Client: My target is a septum formation-related domain-containing protein from Acidimicrobiia.

Target sequence: MKFAVVALCALLGITGCTTDRSASFGDQSVRDSSGRITSGGKVGVLRLMPGDCFILGADEIEVVDGVPCEDDHNAEVFSIFELASTDWPGSRAVAQVAEKGCVDRFRGATGHAFDPVHVAITGYAPSEQSWGDDRKVLCVVTTHDLGSVRGRVTK

Starting minibinder sequence: MIEYEYKTDNTHIEYYEIRRSDGRLYVLRIREVRDENGDVIISFLYFPYDPKNPYGEGDPPEQ

The two are predicted to dock like this:
């Protein structure tokens, strides 16, 4: 359900006043010095890093549960890349280039050929709103049924 | 075959067919979601076409 940011949470000494509403949501996981998640927490999708493991729900796309890769998860970020700086090409064109870019990068990131029978590729692409400032594509490998696995596929 | 779209108040989804060099048919689902702040998230899902489950897992069309 929705929750508005409650400004009174910004008073002295109060943390956690930021709601978990948007793609700009922060990162509430605990990470080691290499950036790997060691204790789970809510992570805005734009804060995910290559090698992050997370739980993707059917209707949750802005904020996910980031978890250590040794714990149950159904999604892993395997690559991040930037699309060329052009005029906005349209959502369809952007998504097509993003998908191809993720497929092409799968072997390099994981050491294995992409096999769409066994895994799916999903991800997050730039919107028209973000295009001028942020053209990053986030590439994610996931299970077809959102079922749980353990371990990472990235090197 | 599967190219179409549907919409709700905050969600817009389109499905496109993609034929790959292996001769097989795949589907690219593009989902655009507007959050409470008006920010837009675009996600995509790439999966093999299956006539028994043409929309894959996730958000089937309403109606």
């Amino acid at each position: 359900m929705k929750f508005a940011v409650v400004a009174l949470c910004a008073l002295l000494g109060i943390t956690g006043c930021t709601t978990d509403r948007s793609a700009s949501f922060g990162d509430q996981s605990v990470r080691d010095s290499s950036g790997r998640i060691t204790s789970g927490g809510k992570v805005g999708v734009l804060r995910l890093m290559p090698g992050d493991c997370f739980i993707l729900g059917a209707d949750e796309i802005e904020v996910v549960d980031g978890v250590p890769c040794e714990d149950d998860h159904n999604a892993e970020v395997f690559s991040i890349f930037e699309l060329a700086s052009t005029d906005w090409p349209g959502s369809r064109a952007v998504a097509q280039v993003a998908e191809k870019g993720c497929v092409d990068r799968f072997r390099g990131a994981t050491g294995h050929a992409f096999d769409p029978v066994h895994v799916a590729i999903t991800g997050y692409a730039p919107s028209e709103q973000s295009w001028g400032d942020d053209r990053k594509v986030l590439c994610v490998v996931t299970t077809h049924d959102l079922g749980s696995v353990r371990g990472r596929v990235t090197k | 075959m599967i190219e179409y779209e549907y919409k709700t108040d905050n969600t817009h989804i389109e499905y496109y067919e993609i034929r790959r060099s292996d001769g097989r048919l795949y589907v690219l689902r593009i989902r655009e979601v507007r959050d409470e702040n008006g920010d837009v998230i675009i996600s995509f899902l790439y999966f093999p076409y299956d006539p028994k489950n043409p929309y894959g897992e996730g958000d089937p069309p309403e109606q």

Consultant: Every structure and outcome here comes from a computational prediction, and none has been measured.

Client: Briefly, for the first trial: I41P with P48L, and binding?

Consultant: Predicted to improve, so this variant becomes the parent, the design that further mutations build on. In the binder's fourth strand, Pro41 keeps isoleucine's contact with target Ala23 but trades Ile61 for Tyr124. Binder Leu48 rests on target Pro116, as the proline did. Binder Glu32 and Ile42 also gain contacts with target Ser91, while hydrogen bonds to target Ala58 and Gln129 are lost. Neither mutation can take the credit alone.

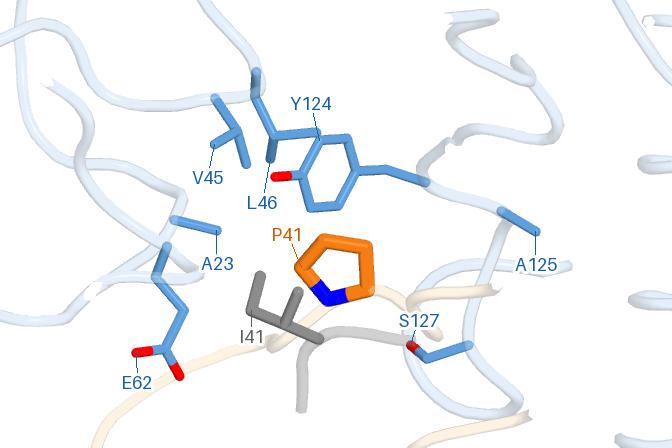
I41P near target Ala23 and Tyr124, with the old side chain gray, the new one orange and target residues blue. Here and below, any dashes link polar atoms that lie close in one sampled model; a bond that most other predictions lack is treated as absent in the text.

Client: Does I2R with I42V leave binding intact?

Consultant: Yes, predicted binding is essentially untouched, and the parent stays. Binder position 2 lies in a loop and makes no lasting target contact either way. The smaller Val42 keeps its packing and backbone hydrogen bond with target Ala125 but gives up Ser91, Pro126 and Ser127, apparently at little cost.

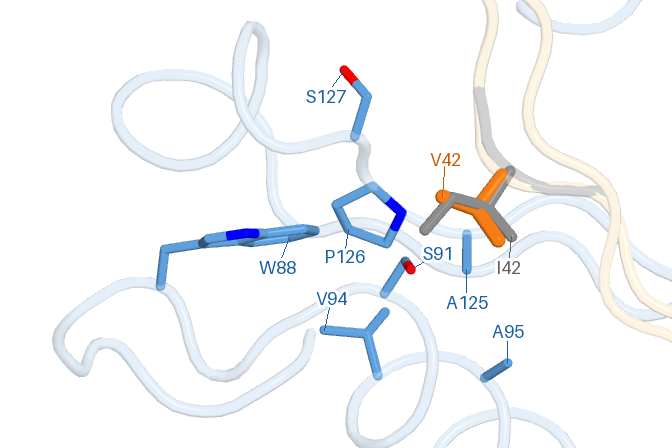
I42V beside target Ser91, Ala125, Pro126 and Ser127.

Client: Would swapping the parent for the R31K, L48E variant improve our hit?

Consultant: No, it's a predicted setback. In the binder's third strand, Lys31 touches target Ile61 just as arginine did. Glu48, however, only grazes target Pro116 and Val117, where leucine sat against the proline. A carboxylate probably suits that nonpolar patch poorly, though the lysine may contribute.

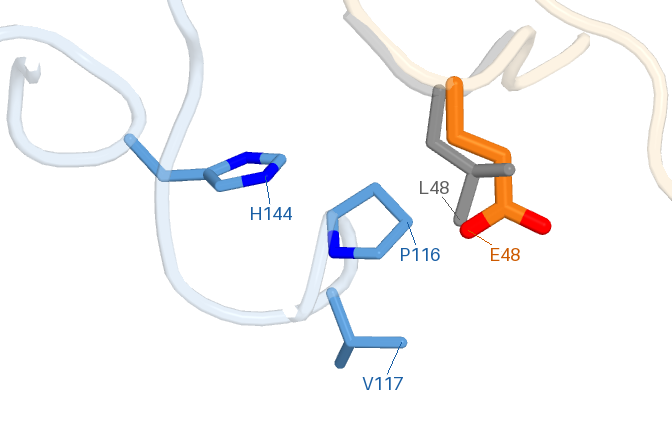
L48E beside target Pro116 and Val117.

Client: I'm deciding whether to order R24T, L28F, V40T. Better or worse than the parent?

Consultant: Far worse in the prediction, which finds no reliable placement for the binder. In the parent, Leu28 lies against target Gln96 and Glu99, Val40 meets target Glu62, and Arg24 skims target Pro116 and Val117. Phenylalanine might crowd the target helix, but there are no dependable new contacts to confirm that.

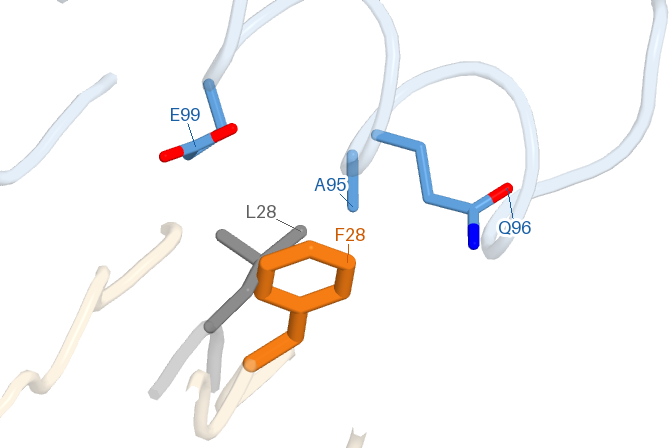
L28F with target Ala95, Gln96 and Glu99.

Client: I only have budget for improvements. Does Y16S, D39E, I42M qualify?

Consultant: It doesn't; predicted binding falls sharply, and the binder sits differently. Ser16, in its second strand, loses tyrosine's packing on target Arg92. Glu39 loses aspartate's hydrogen bond to target Ser127 and only brushes Gln129. Met42 meets target Leu46, Tyr124 and Ala125 but lacks the backbone bond to Ala125. With the whole binder shifted, no single mutation can be blamed.

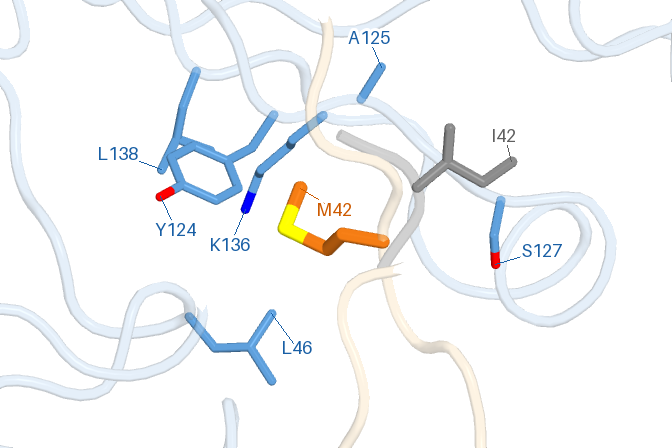
I42M near target Leu46, Tyr124 and Ala125, with the old binder laid onto the new pose.

Client: My colleague thinks R31I, V33D, F44Y binds more poorly than the parent. Is that true?

Consultant: Yes, the prediction agrees, by a wide margin. Binder Ile31 loses arginine's contact with target Ile61, and position 33 stays peripheral. Binder Tyr44 keeps phenylalanine's backbone bonds to target Thr122 and Gly123 and adds a hydrogen bond to the Leu138 backbone, but loses Glu99 and Cys102. The hydroxyl may unseat the ring in this largely nonpolar pocket, although the trial doesn't isolate it.

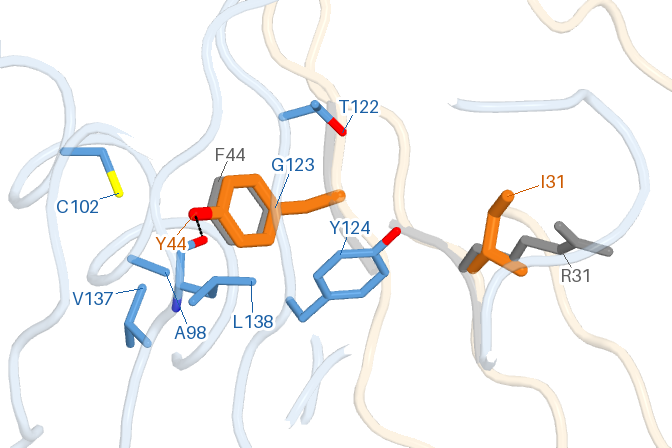
F44Y and R31I, with target Ala98, Cys102, Gly123 and Leu138.

Client: Briefly: Y16D, D39H, I42L and binding?

Consultant: Severely impaired in the model, with the binder repositioned. Binder Asp16 adds a salt bridge to the contact with target Arg92, but His39 loses the hydrogen bond to target Ser127. Leu42 moves onto target Leu46 and Tyr124, abandoning the backbone bond to Ala125. A new charge pair seemingly cannot make up for disrupted strand pairing.

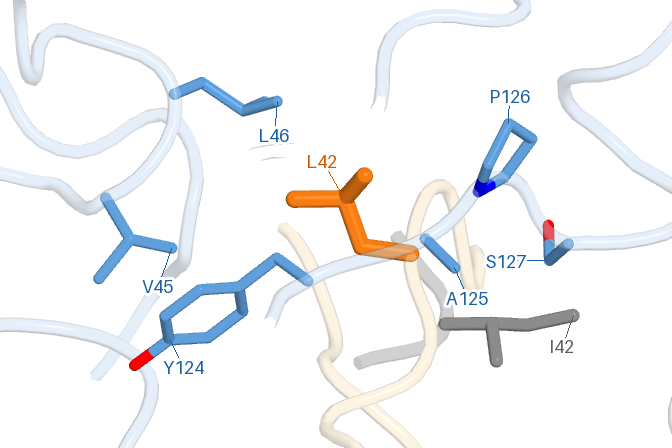
I42L near target Leu46, Tyr124 and Ala125, with the old binder overlaid on the new pose.

Client: Does Y16W with L28N leave binding intact?

Consultant: No, it is predicted to impair binding. Binder Trp16 no longer holds target Arg92, and Asn28 keeps target Glu99 but loses Gln96. Binder Tyr15 and Glu17 pick up that arginine, yet the salt bridge from binder Arg20 to target Glu99 disappears. The original tyrosine and leucine probably cover this helix better.

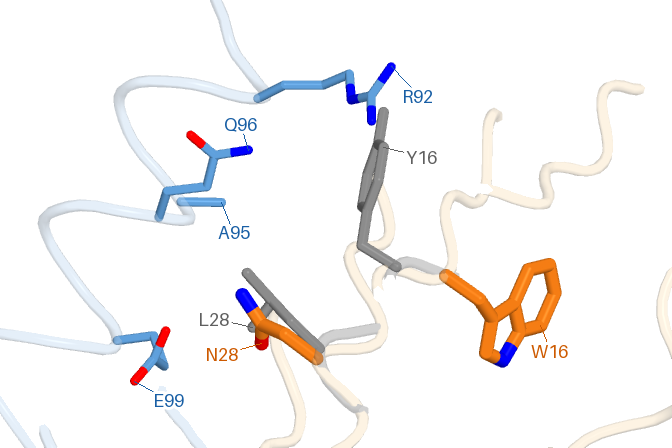
L28N and Y16W facing target Arg92, Gln96 and Glu99.

Client: Would swapping the parent for D39F, P41H, I42M improve our hit?

Consultant: Yes, a predicted improvement, and it becomes the parent. Binder Phe39 trades the hydrogen bond with target Ser127 for packing on Ala23. His41 leaves target Ala23 and Tyr124 for Ile61 and Glu62, hydrogen bonding to the latter. Met42 keeps target Ser91 and the Ala125 backbone bond, exchanging Pro126 and Ser127 for Val94 and Ala95, a nonpolar surface that plausibly suits its flexible chain. Binder Gly38 and Val40 gain backbone hydrogen bonds to target Gln129 and Ser127. I42M also appeared in a losing variant, so its companions evidently matter.

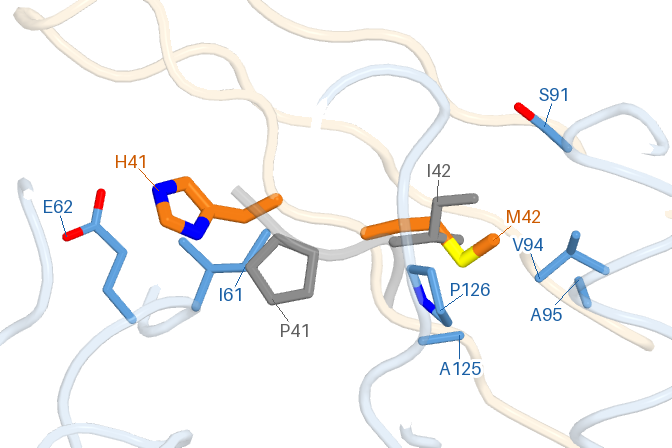
I42M and P41H with target Ile61, Glu62, Val94 and Ala95.

Client: I'm considering ordering Y16E, E36F, F44N. Better or worse than this parent?

Consultant: Much worse; the model cannot settle on a bound arrangement. Binder Glu36 was in a loop without steady target contact, but Tyr16 lay on target Arg92, and Phe44 filled the pocket around target Ala98, Cys102 and Val137. Putting a small polar amide there is a likely cause, though unproven among three mutations.

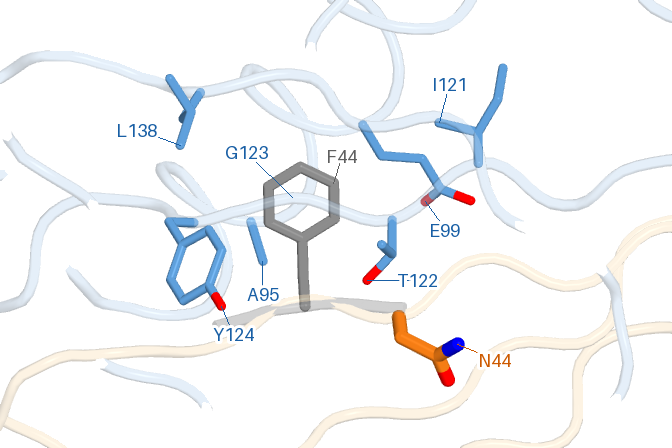
F44N with target Glu99, Thr122, Gly123 and Tyr124.

Client: Does G38S with L48Y qualify for my improvements-only budget?

Consultant: It doesn't; computed binding drops steeply. Binder Ser38 retains glycine's backbone bond to target Gln129, while Tyr48 keeps target Pro116 but loses leucine's contact with Val117. Such modest changes don't explain so large a drop.

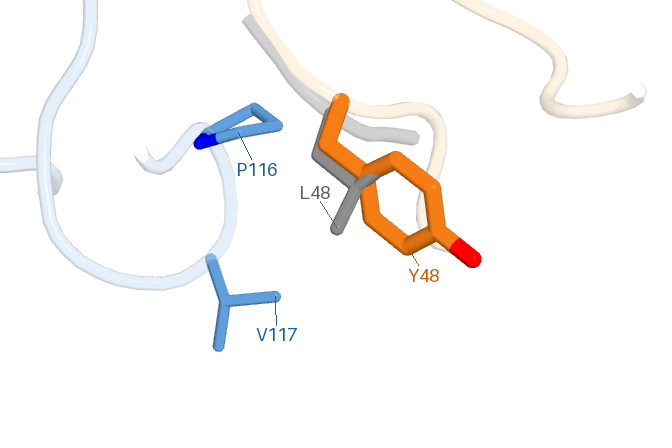
L48Y beside target Pro116 and Val117.

Client: My colleague expects S43K with Y46M to bind more poorly than the parent. Do you agree?

Consultant: Yes, predicted binding is weaker. Binder Lys43 keeps serine's contact with target Tyr124 and adds Leu56 and Ile61, but binder His41 loses its hydrogen bond to target Glu62. Met46 preserves the backbone bond to target Ile121 and packing on Glu99 and Phe114, while losing Val103. Tyrosine's broad ring may fill that site better, though either mutation could be responsible.

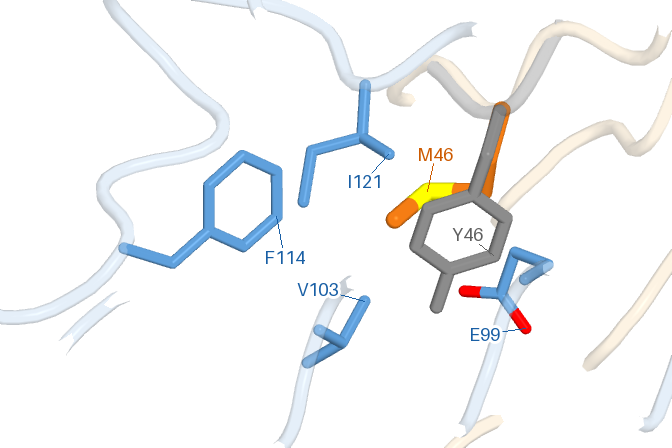
Y46M among target Glu99, Val103, Phe114 and Ile121.

Client: Briefly: E57Y with D59S, and binding?

Consultant: Predicted to improve, and both carry forward into the new parent. In a binder loop, Glu57 touched target Asp145 and Leu146; Tyr57 lies against target Leu56 and Leu146. An aromatic ring plausibly suits those leucines, and it removes an acid from beside another acid. Binder position 59 has no steady contact either way, though removing its charge could matter. Elsewhere, binder Tyr16 gains a hydrogen bond to target Arg92, while binder Leu45 eases off target Thr122.

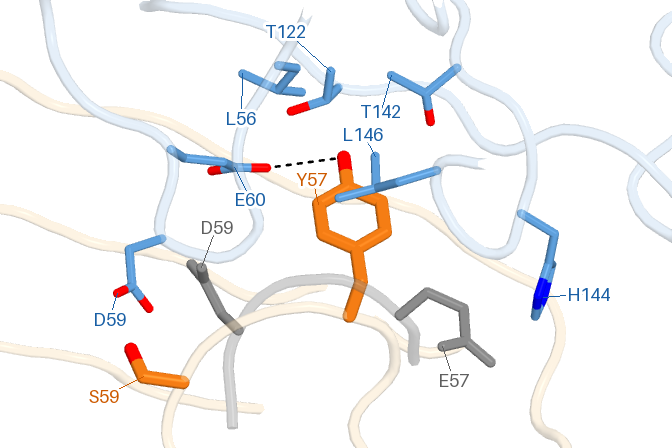
E57Y and D59S, with target Leu56, His144 and Leu146.

Client: Does F39Y, L48A, Y57K leave binding intact?

Consultant: No, modelled binding suffers badly. Binder position 39 makes only glancing contacts with either ring. Ala48 keeps target Pro116 but loses Val117, and Lys57 keeps target Leu146 but loses Leu56. Thinner coverage of both nonpolar patches is a reasonable explanation.

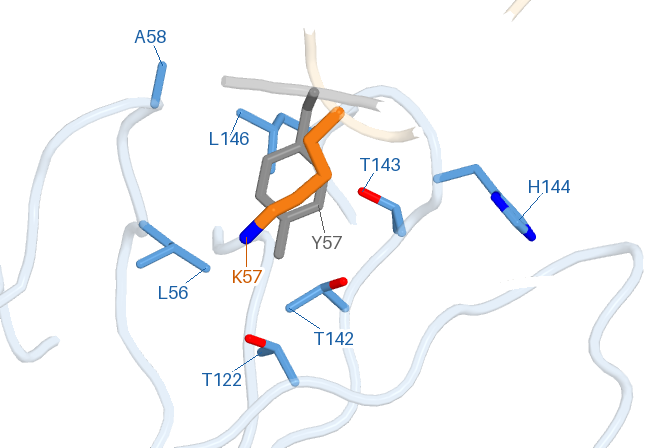
Y57K near target Leu56 and Leu146.

Client: Would replacing the parent with L28D, R31F improve our hit?

Consultant: No, it's a major predicted setback, with no trustworthy bound structure. The parent's Leu28 covers target Ala95, Gln96 and Glu99, and its Arg31 touches target Asp59. I suspect that adding an acid beside that glutamate and removing a positive charge beside that aspartate are unfavorable together.

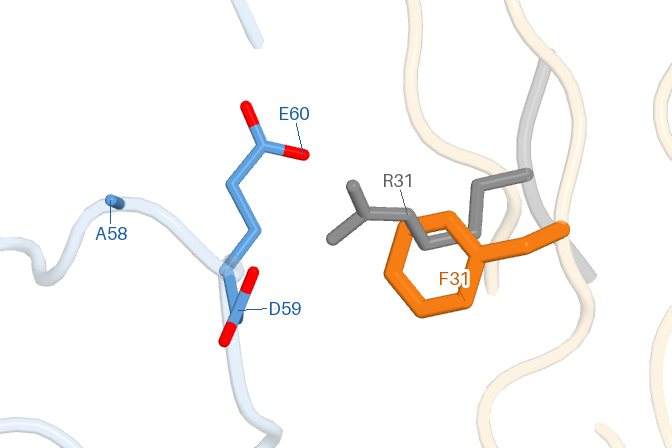
R31F near target Ala58, Asp59 and Glu60, with the variant laid onto the earlier design's pose.

Client: Before I order N37Y with F39L, is it better or worse than the parent?

Consultant: Neither; predicted binding is about the same, so the parent stays. Binder Tyr37 brushes target Arg21, where the loop asparagine had no steady contact. Leu39 skims target Thr19 and Gln129, about as peripheral as phenylalanine was. Neither side chain appears to carry much of the interface.

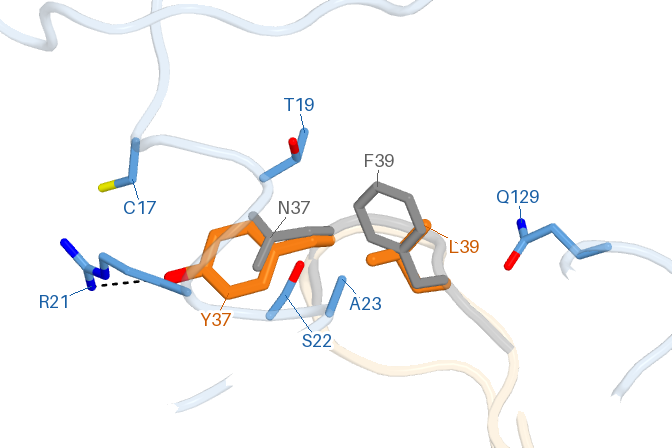
F39L and N37Y near target Thr19, Arg21 and Gln129.

Client: Does R31Y with L45Y earn a place in my budget?

Consultant: It doesn't; predicted binding is flat. Binder Tyr31 keeps target Asp59 and adds Ile61, and Tyr45 settles onto target Ala120 and Thr122, which leucine hardly reached. Binder Arg29 gains a salt bridge to target Asp59. However, binder Met42 loses target Ser91 and Val94, and binder Tyr16 loses its hydrogen bond to target Arg92, so gains and losses may cancel.

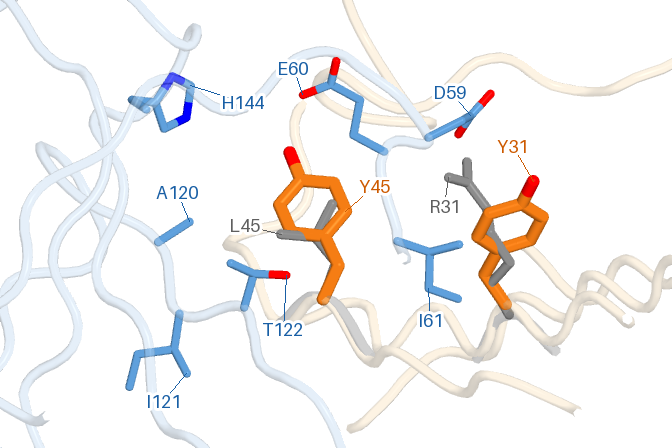
R31Y and L45Y with target Asp59, Ile61, Ala120 and Thr122.

Client: Which design comes out best overall?

Consultant: The parent that took up E57Y and D59S, which also carries D39F, I41H (by way of proline), I42M and P48L. It is predicted to bind far better than the starting design, with a confidently modelled interface.

Final sequence: MIEYEYKTDNTHIEYYEIRRSDGRLYVLRIREVRDENGFVHMSFLYFLYDPKNPYGYGSPPEQ

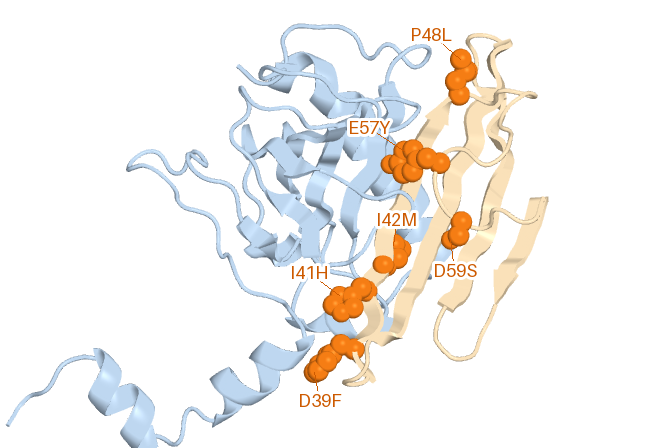
The final complex, with the target pale blue, the binder pale orange and side chains that differ from the start as orange spheres.

Client: So what does this target want from a binder?

Consultant: The predictions favor a binder strand paired with the target's, through backbone hydrogen bonds from binder positions 42, 44 and 46 to target Ala125, Gly123 and Ile121. Along that binder strand, they favor a nonpolar side chain such as methionine at 42, phenylalanine at 44 in the pocket by target Ala98, Cys102 and Val137, and tyrosine at 46 against target Val103 and Phe114. Histidine at binder 41 fits beside target Glu62.

Around this core, they favor binder Leu48 on target Pro116 and Val117, and binder Tyr57 on target Leu56 and Leu146. Along the target helix, the preferred arrangement has binder Tyr16 on target Arg92, an aliphatic leucine at binder 28, and binder Arg20 paired with target Glu99. Binder positions 2, 37 and 45 look more tolerant.

The predictions argue against polar groups at binder 44, replacing Tyr16, exchanging Leu28 or Leu48 for acidic, aromatic or smaller residues, and combinations that disturb the strand pairing. Every trial changes several residues at once, so each single-position preference remains an inference.